Side-chain swaps in a minibinder against a PspA/IM30 family protein

The target was a PspA/IM30 family protein from Cyanobacteriota, or possibly one domain of it. Its site was a helical surface on which a few hydrophobic side chains lay among many charged and polar ones.

Target sequence: MKLLDYPAAIAEQQRKLLRAEQHVRRLQDVVNHLTAEIDTAIAFDTDLKNDAQRKAKRIELMKSAEYRKALANLQITQDQRAETEIDLTLLRNQFSALKLEMREAIATHELQMLDAA

Starting binder, 67 residues: MTIEDFKREVNRVLEAFRNAGDGDKSAYIDRLHDLMERSNRELPDPDDRDEITSRLISALLEILRRR

In silico complex, binder last:
Amino acid sequence: MKLLDYPAAIAEQQRKLLRAEQHVRRLQDVVNHLTAEIDTAIAFDTDLKNDAQRKAKRIELMKSAEYRKALANLQITQDQRAETEIDLTLLRNQFSALKLEMREAIATHELQMLDAA
Amino acid sequence: MTIEDFKREVNRVLEAFRNAGDGDKSAYIDRLHDLMERSNRELPDPDDRDEITSRLISALLEILRRR
């Protein structure tokens, strides 16, 4: 990749990170919706007579396959976001390294011009 | 499975949910979760994983909003 291509590549990778962050937020909304359903079911369950029974029921419902899989899906999106962020960091570091290499080449050329004089 | 196979499977789950009416939502959500785990393992291209993840989340939210 050429030095002049890096700003556009970084911008594109930043857009991918924004989409990955959106997936995390939307799947957090899925988990929040399931949590609200659990709390609603407990609030309207007349068989639950005290706070200890309601707490035990909440723990039981949060162990359900549906709730556990929603949390696992959230983790998958968080991992996808983290990988995307690593890729962005790599592009930024590569750009920085190439800029430094260019400055050193310019400085070397200027010294050669002085020695020729 | 290819990305087109995953797209087809997500659509099949959604169509089955829409046609079932007041059926058990848990089964459809479980199928979508399994598809998400599979797509994360089987699709090598991050852009393909992003697209399938987006479709799966949209499907999950559609099922959850049917109340």

All structures and binding effects described here were computed, not measured.

In the starting model, binder helix 2 lay mainly against target Glu66, Lys69, Asn73 and Ile76, while helix 3 ran along target Arg19, His23, Arg26 and Val30. Each variant carried one swap in the best design so far, called the reference.

1. Lysine was put in place of Asp50, on binder helix 3. The aspartate had formed a salt bridge with target Arg19 and hydrogen-bonded to target His23. With this swap, affinity was predicted to fall sharply, and the starting design remained the reference. The variant could not be placed reliably on the target. A positive side chain facing an arginine had probably turned attraction into repulsion.

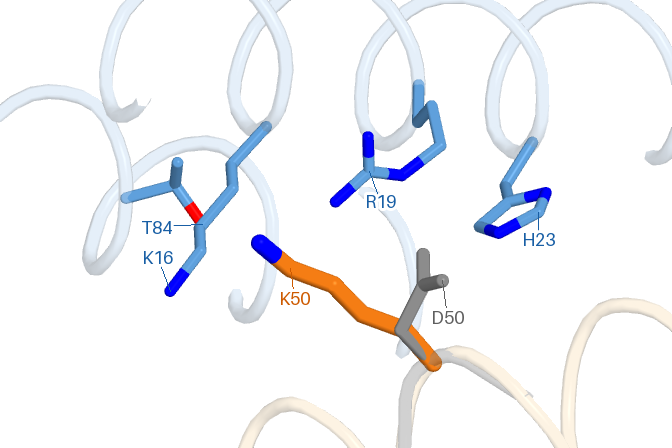
Lysine (orange) in place of binder Asp50 (gray), laid onto the reference's pose, with target Lys16, Arg19 and His23 in blue. These views use one predicted model apiece and draw its polar contacts as dashes; the text follows the consensus of the predictions, so the two can differ.

2. Leucine was put in place of His33, on binder helix 2, where histidine had rested against target Lys69 and Asn73 and hydrogen-bonded to the latter. This variant was expected to bind far more weakly than the reference and was set aside. No dependable model of the complex emerged. In this particular sequence, the histidine's polar contact may have helped to position the helix.

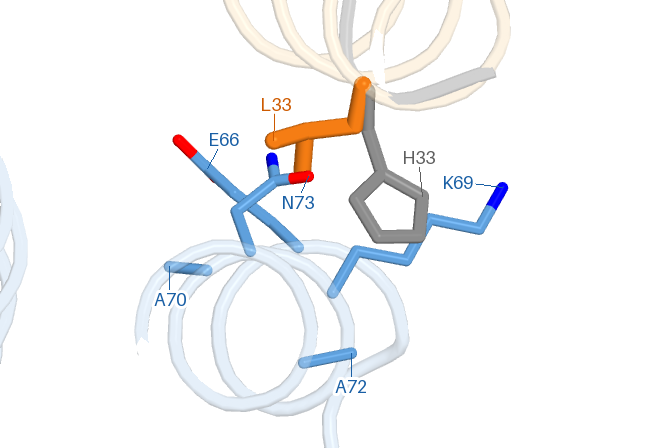
Leucine in place of binder His33, laid onto the reference's pose beside target Glu66, Lys69, Ala70 and Asn73.

3. Glutamine was tried in place of the same binder His33, the neighbor of target Lys69 and Asn73. For this swap, the prediction was much looser binding, so histidine stayed. The variant's position on the target was uncertain. Glutamine can form hydrogen bonds, but that ability alone apparently did not substitute for the ring.

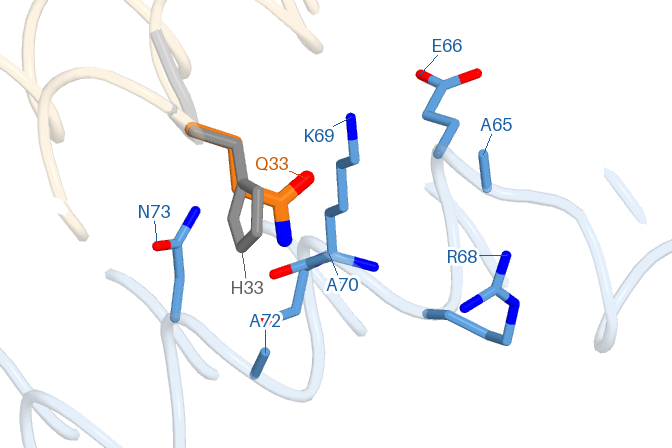
Glutamine in place of binder His33, laid onto the reference's pose near target Glu66, Lys69 and Asn73.

4. Valine was put in place of binder His33, again removing the ring that met target Lys69 and Asn73. Computed affinity dropped steeply, and the reference was unchanged. No trustworthy bound arrangement was found. Valine is short, branches close to the backbone and suits helices poorly, any of which could have contributed.

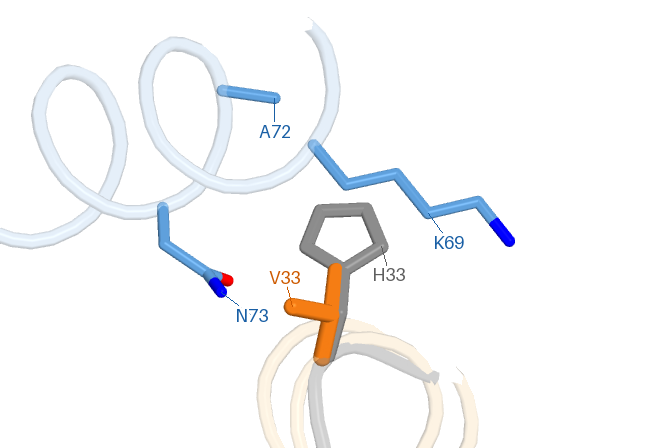
Valine in place of binder His33, laid onto the reference's pose beside target Lys69, Ala72 and Asn73.

5. Alanine was put in place of Glu37, on binder helix 2, where glutamate had only grazed target Ala72 and Ile76. The variant was expected to bind more tightly, and it became the reference. The alanine lightly brushed target Asn73 and Ile76, while binder Lys25 lost its salt bridge with the target's own Glu37. These contacts did not explain the gain. Alanine may have steadied the helix, or relieved the interface of a charge that had no partner on the target.

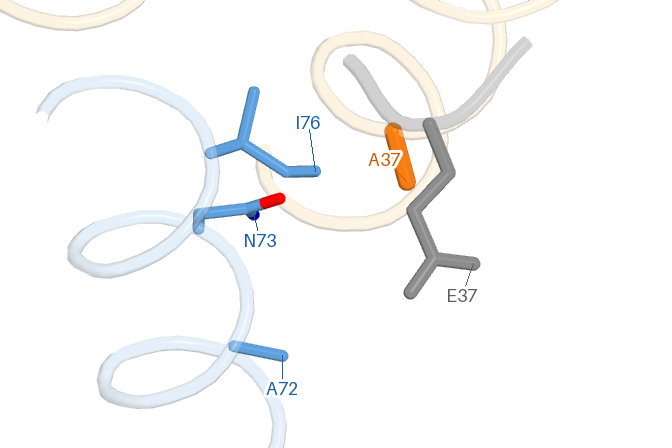
Alanine in place of binder Glu37, with target Ala72, Asn73 and Ile76.

6. Serine was put in place of Met36, on binder helix 2. The methionine had nestled against target Leu27 and Asn73. Here the prediction was far looser binding, and methionine was retained. The complex could not be modelled with confidence. A small polar side chain probably left unfilled the space that methionine had occupied.

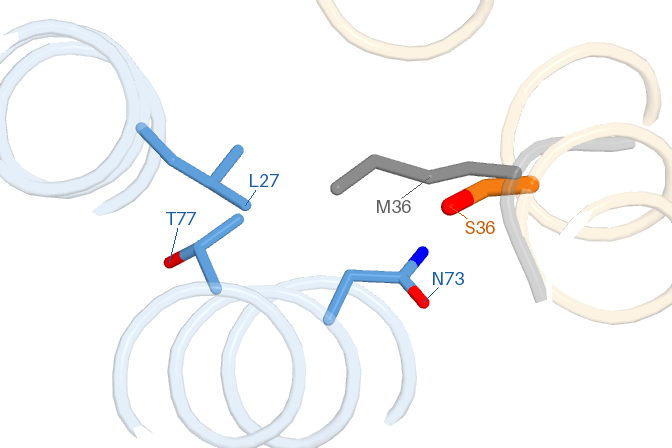
Serine in place of binder Met36, laid onto the reference's pose near target Leu27, Asn73 and Thr77.

7. Histidine was put in place of Asp30, on binder helix 2, which had lain against target Lys69 and formed a salt bridge with it. With this swap, affinity was predicted to decrease, so aspartate stayed. Histidine still touched the lysine but offered a hydrogen bond instead of a salt bridge. Binder His33 also lost contact with that lysine, although binder Lys25 regained its bridge to target Glu37. A mostly neutral ring was probably a poorer partner for lysine than a carboxylate.

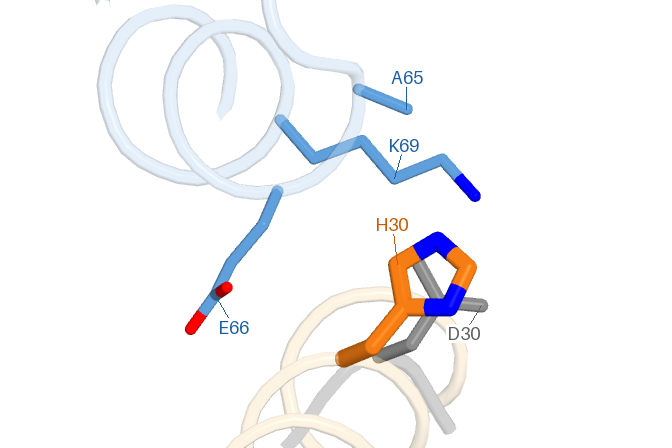
Histidine in place of binder Asp30, with target Ala65, Glu66 and Lys69.

8. Valine was put in place of Leu60, on binder helix 3, which had made only glancing contact with target Val30. The variant was expected to bind much more weakly than the reference and was dropped. Yet the valine made fuller contact with target Val30, so the interface offered no explanation. Leucine may have been better at supporting the binder's own helix or core.

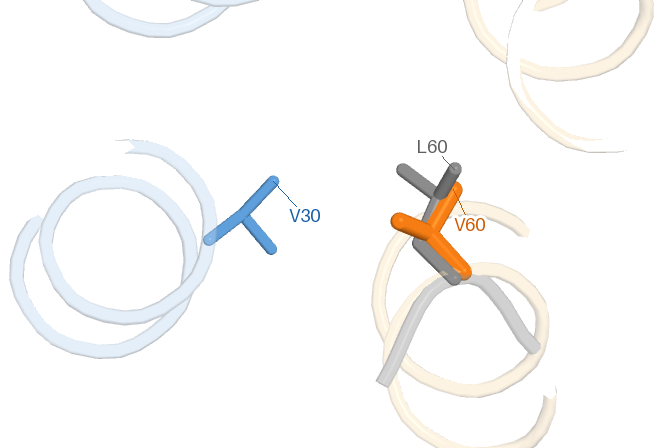
Valine in place of binder Leu60, with target Val30.

9. Glutamine was put in place of Leu64, near the end of binder helix 3, where leucine had leaned on target Val30 and His33. For this swap, predicted binding was about the same, and the reference kept its leucine. Glutamine preserved both contacts and added a hydrogen bond to the backbone of target Val30. The position seemed to tolerate a polar side chain of similar reach.

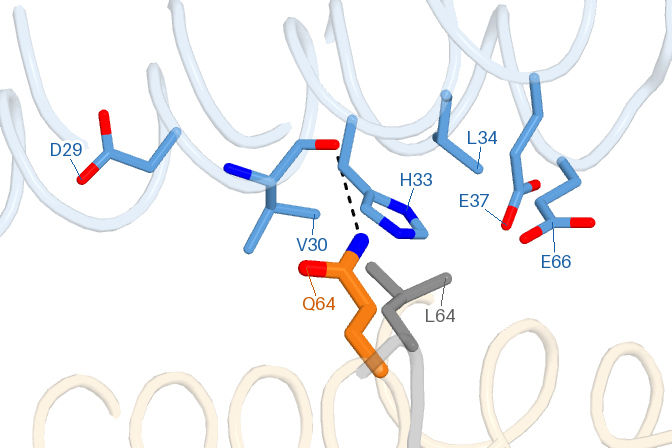
Glutamine in place of binder Leu64, with target Val30, His33 and Leu34.

10. Tyrosine was put in place of Arg67, in the loop ending the binder. In the reference, arginine had formed salt bridges with target Glu37 and Glu66. Modelled affinity decreased, and the swap was not kept. Tyrosine found no lasting contact with the target. Binder Lys25 paired with target Glu37 and binder Leu61 met target Arg26, but these gains apparently did not make up for removing a positive charge from between the glutamates.

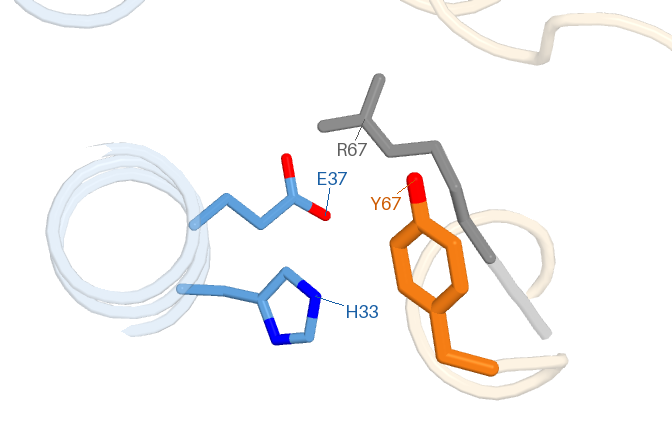
Tyrosine in place of binder Arg67, with the reference laid onto the variant's pose near target His33 and Glu37.

11. Histidine was put in place of Ile29, on binder helix 2, which had sat against target Glu66. The variant was expected to bind more weakly than the reference, so isoleucine stayed. The binder adopted a different pose, with the histidine touching target Glu110 and Met113 and hydrogen-bonding to the glutamate. The shift made a local explanation uncertain, though isoleucine's nonpolar surface may have favored the original seating.

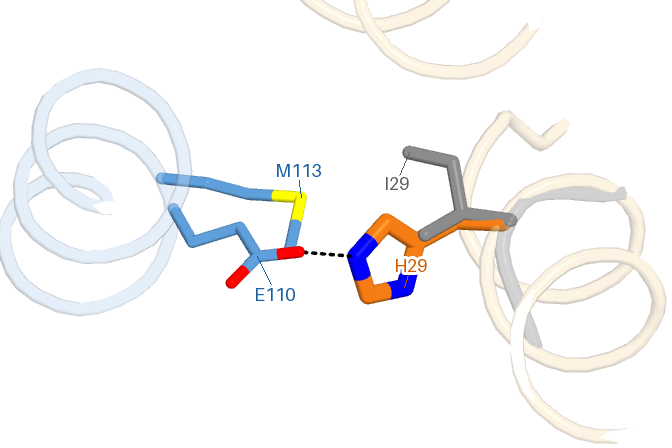
Histidine in place of binder Ile29, with the reference laid onto the variant's pose near target Glu110 and Met113.

12. Serine was put in place of binder Leu64, the helix 3 residue touching target Val30 and His33. The prediction in this case was looser binding, and leucine again stayed. Serine reached target His33 but not Val30, while the bridge from binder Lys25 to target Glu37 reappeared. Taken with the glutamine variant, this suggested that reach mattered more here than strict hydrophobicity.

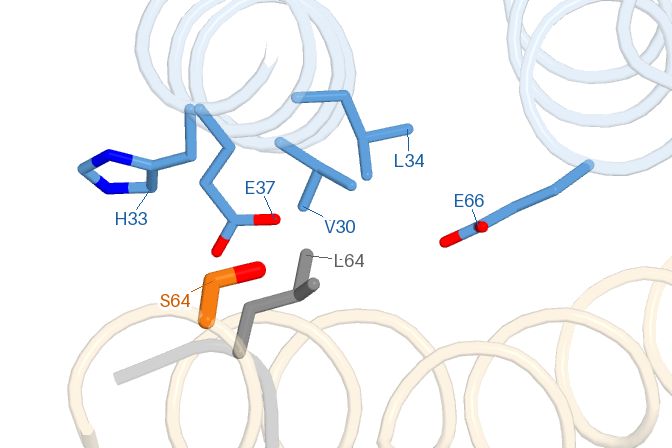
Serine in place of binder Leu64, with target Val30, His33 and Leu34.

13. Aspartate was put in place of Ser54, on binder helix 3, where serine had scarcely reached target His23 and Arg26. With this swap, affinity was predicted to increase, and the variant, carrying both Ala37 and Asp54, became the reference. Aspartate settled against target His23 and formed a salt bridge with target Arg26, the likely source of the gain. Binder Lys25 also paired with target Glu37, but that had happened in less favorable variants too.

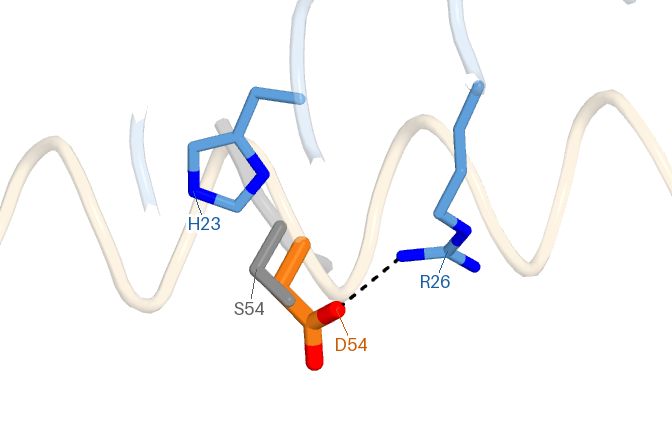
Aspartate in place of binder Ser54, with target His23 and Arg26.

14. Threonine was put in place of Leu61, on binder helix 3, which had covered target Asp29 and Val30. The variant was expected to bind far more weakly than the reference and was discarded. Threonine merely skimmed target Arg26. Binder Leu60 lost the contact it had by then with target Val30, and binder Asp50 lost its backbone hydrogen bond with target His23, although binder Asp47 gained a salt bridge with target Lys16. The smaller, more polar residue probably loosened the fit along the helix.

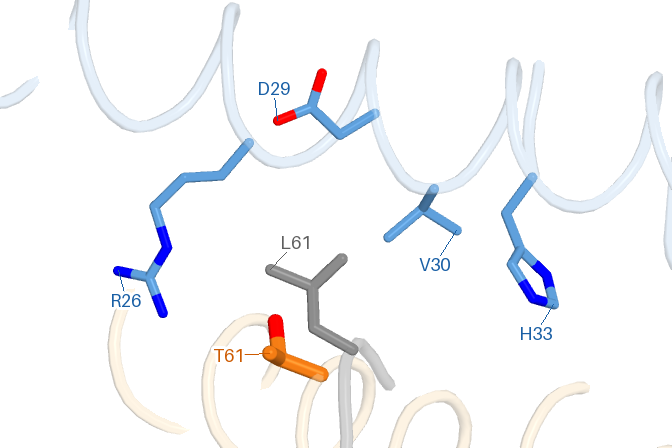
Threonine in place of binder Leu61, with target Arg26, Asp29, Val30 and His33.

15. Leucine was put in place of binder His33 again, now alongside Ala37 and Asp54. In this reference, histidine had touched target Lys69 and Ala70 and made both side-chain and backbone hydrogen bonds with target Asn73. On this binder, the prediction was tighter binding, and the variant became the reference. Leucine lay against target Glu66, Lys69 and Ala70 and kept the backbone bond with Asn73, while binder Ala37 gained one with the same asparagine. Leucine probably suited the target's alanine and the hydrocarbon stems of its charged neighbors. Since this swap had been strongly unfavorable in variant 2, its effect appeared to depend on binder Ala37, Asp54 or both. Ala37 lay one helical turn away, but no variant separated the two influences.

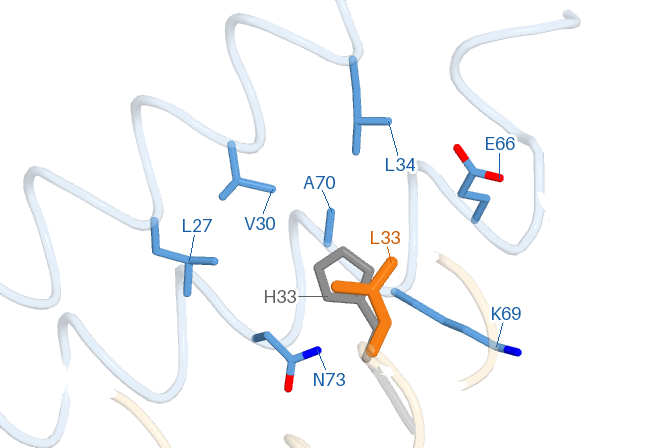
Leucine in place of binder His33, with target Glu66, Lys69, Ala70 and Asn73.

16. Tryptophan was put in place of binder Met36, the helix 2 residue lying against target Leu27 and Asn73. Computed affinity fell greatly, and the reference stood. Tryptophan touched the same residues, but binder Leu33 and Ala37 lost their backbone hydrogen bonds with target Asn73, and binder Asp34 no longer rested on target Lys69. Binder Asp50 and Asp54 gained contacts with target His23. The bulky ring probably pushed helix 2 out of position.

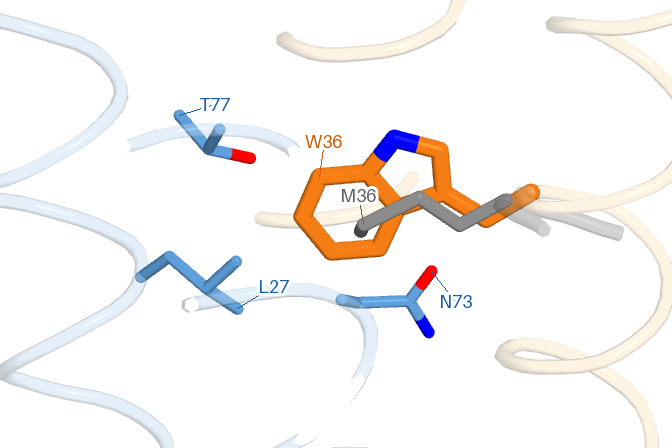
Tryptophan in place of binder Met36, with target Leu27, Asn73 and Thr77.

The best design was variant 15, with leucine in place of His33, alanine in place of Glu37 and aspartate in place of Ser54. It was predicted to bind far more tightly than the starting binder, and its interface was modelled with confidence.

Final binder: MTIEDFKREVNRVLEAFRNAGDGDKSAYIDRLLDLMARSNRELPDPDDRDEITDRLISALLEILRRR

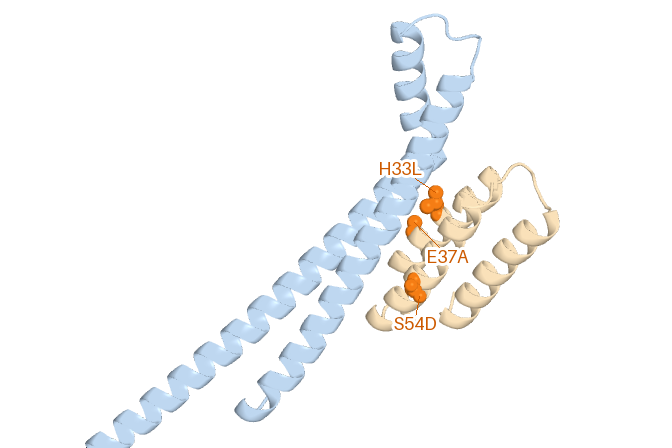
The whole final complex, with the target pale blue, the binder pale orange and the side chains that differ from the start as orange spheres.

The predictions favored a binder that covered target Leu27 and Val30 with well-fitted nonpolar side chains, supplied by Met36, Ile57, Leu60, Leu61 and Leu64. Binder position 36 preferred flexible methionine to a much smaller or larger residue, and positions 60 and 61 preferred leucine to the shorter branched residues tried. Position 64 accepted a polar side chain long enough to reach target Val30. On helix 2, the models also favored isoleucine at 29, alanine at 37 and leucine at 33, the last only in the binder that already carried Ala37 and Asp54.

Around this center, the predictions favored complementary charges: binder Asp30, Asp50 and Asp54 facing target Lys69, Arg19 and Arg26, respectively. Arginine was also preferred to tyrosine at binder position 67, although its salt bridges were absent from the final model. The changes to avoid, on this computed evidence, were reversing or removing those charges, shortening the central side chains and crowding position 36.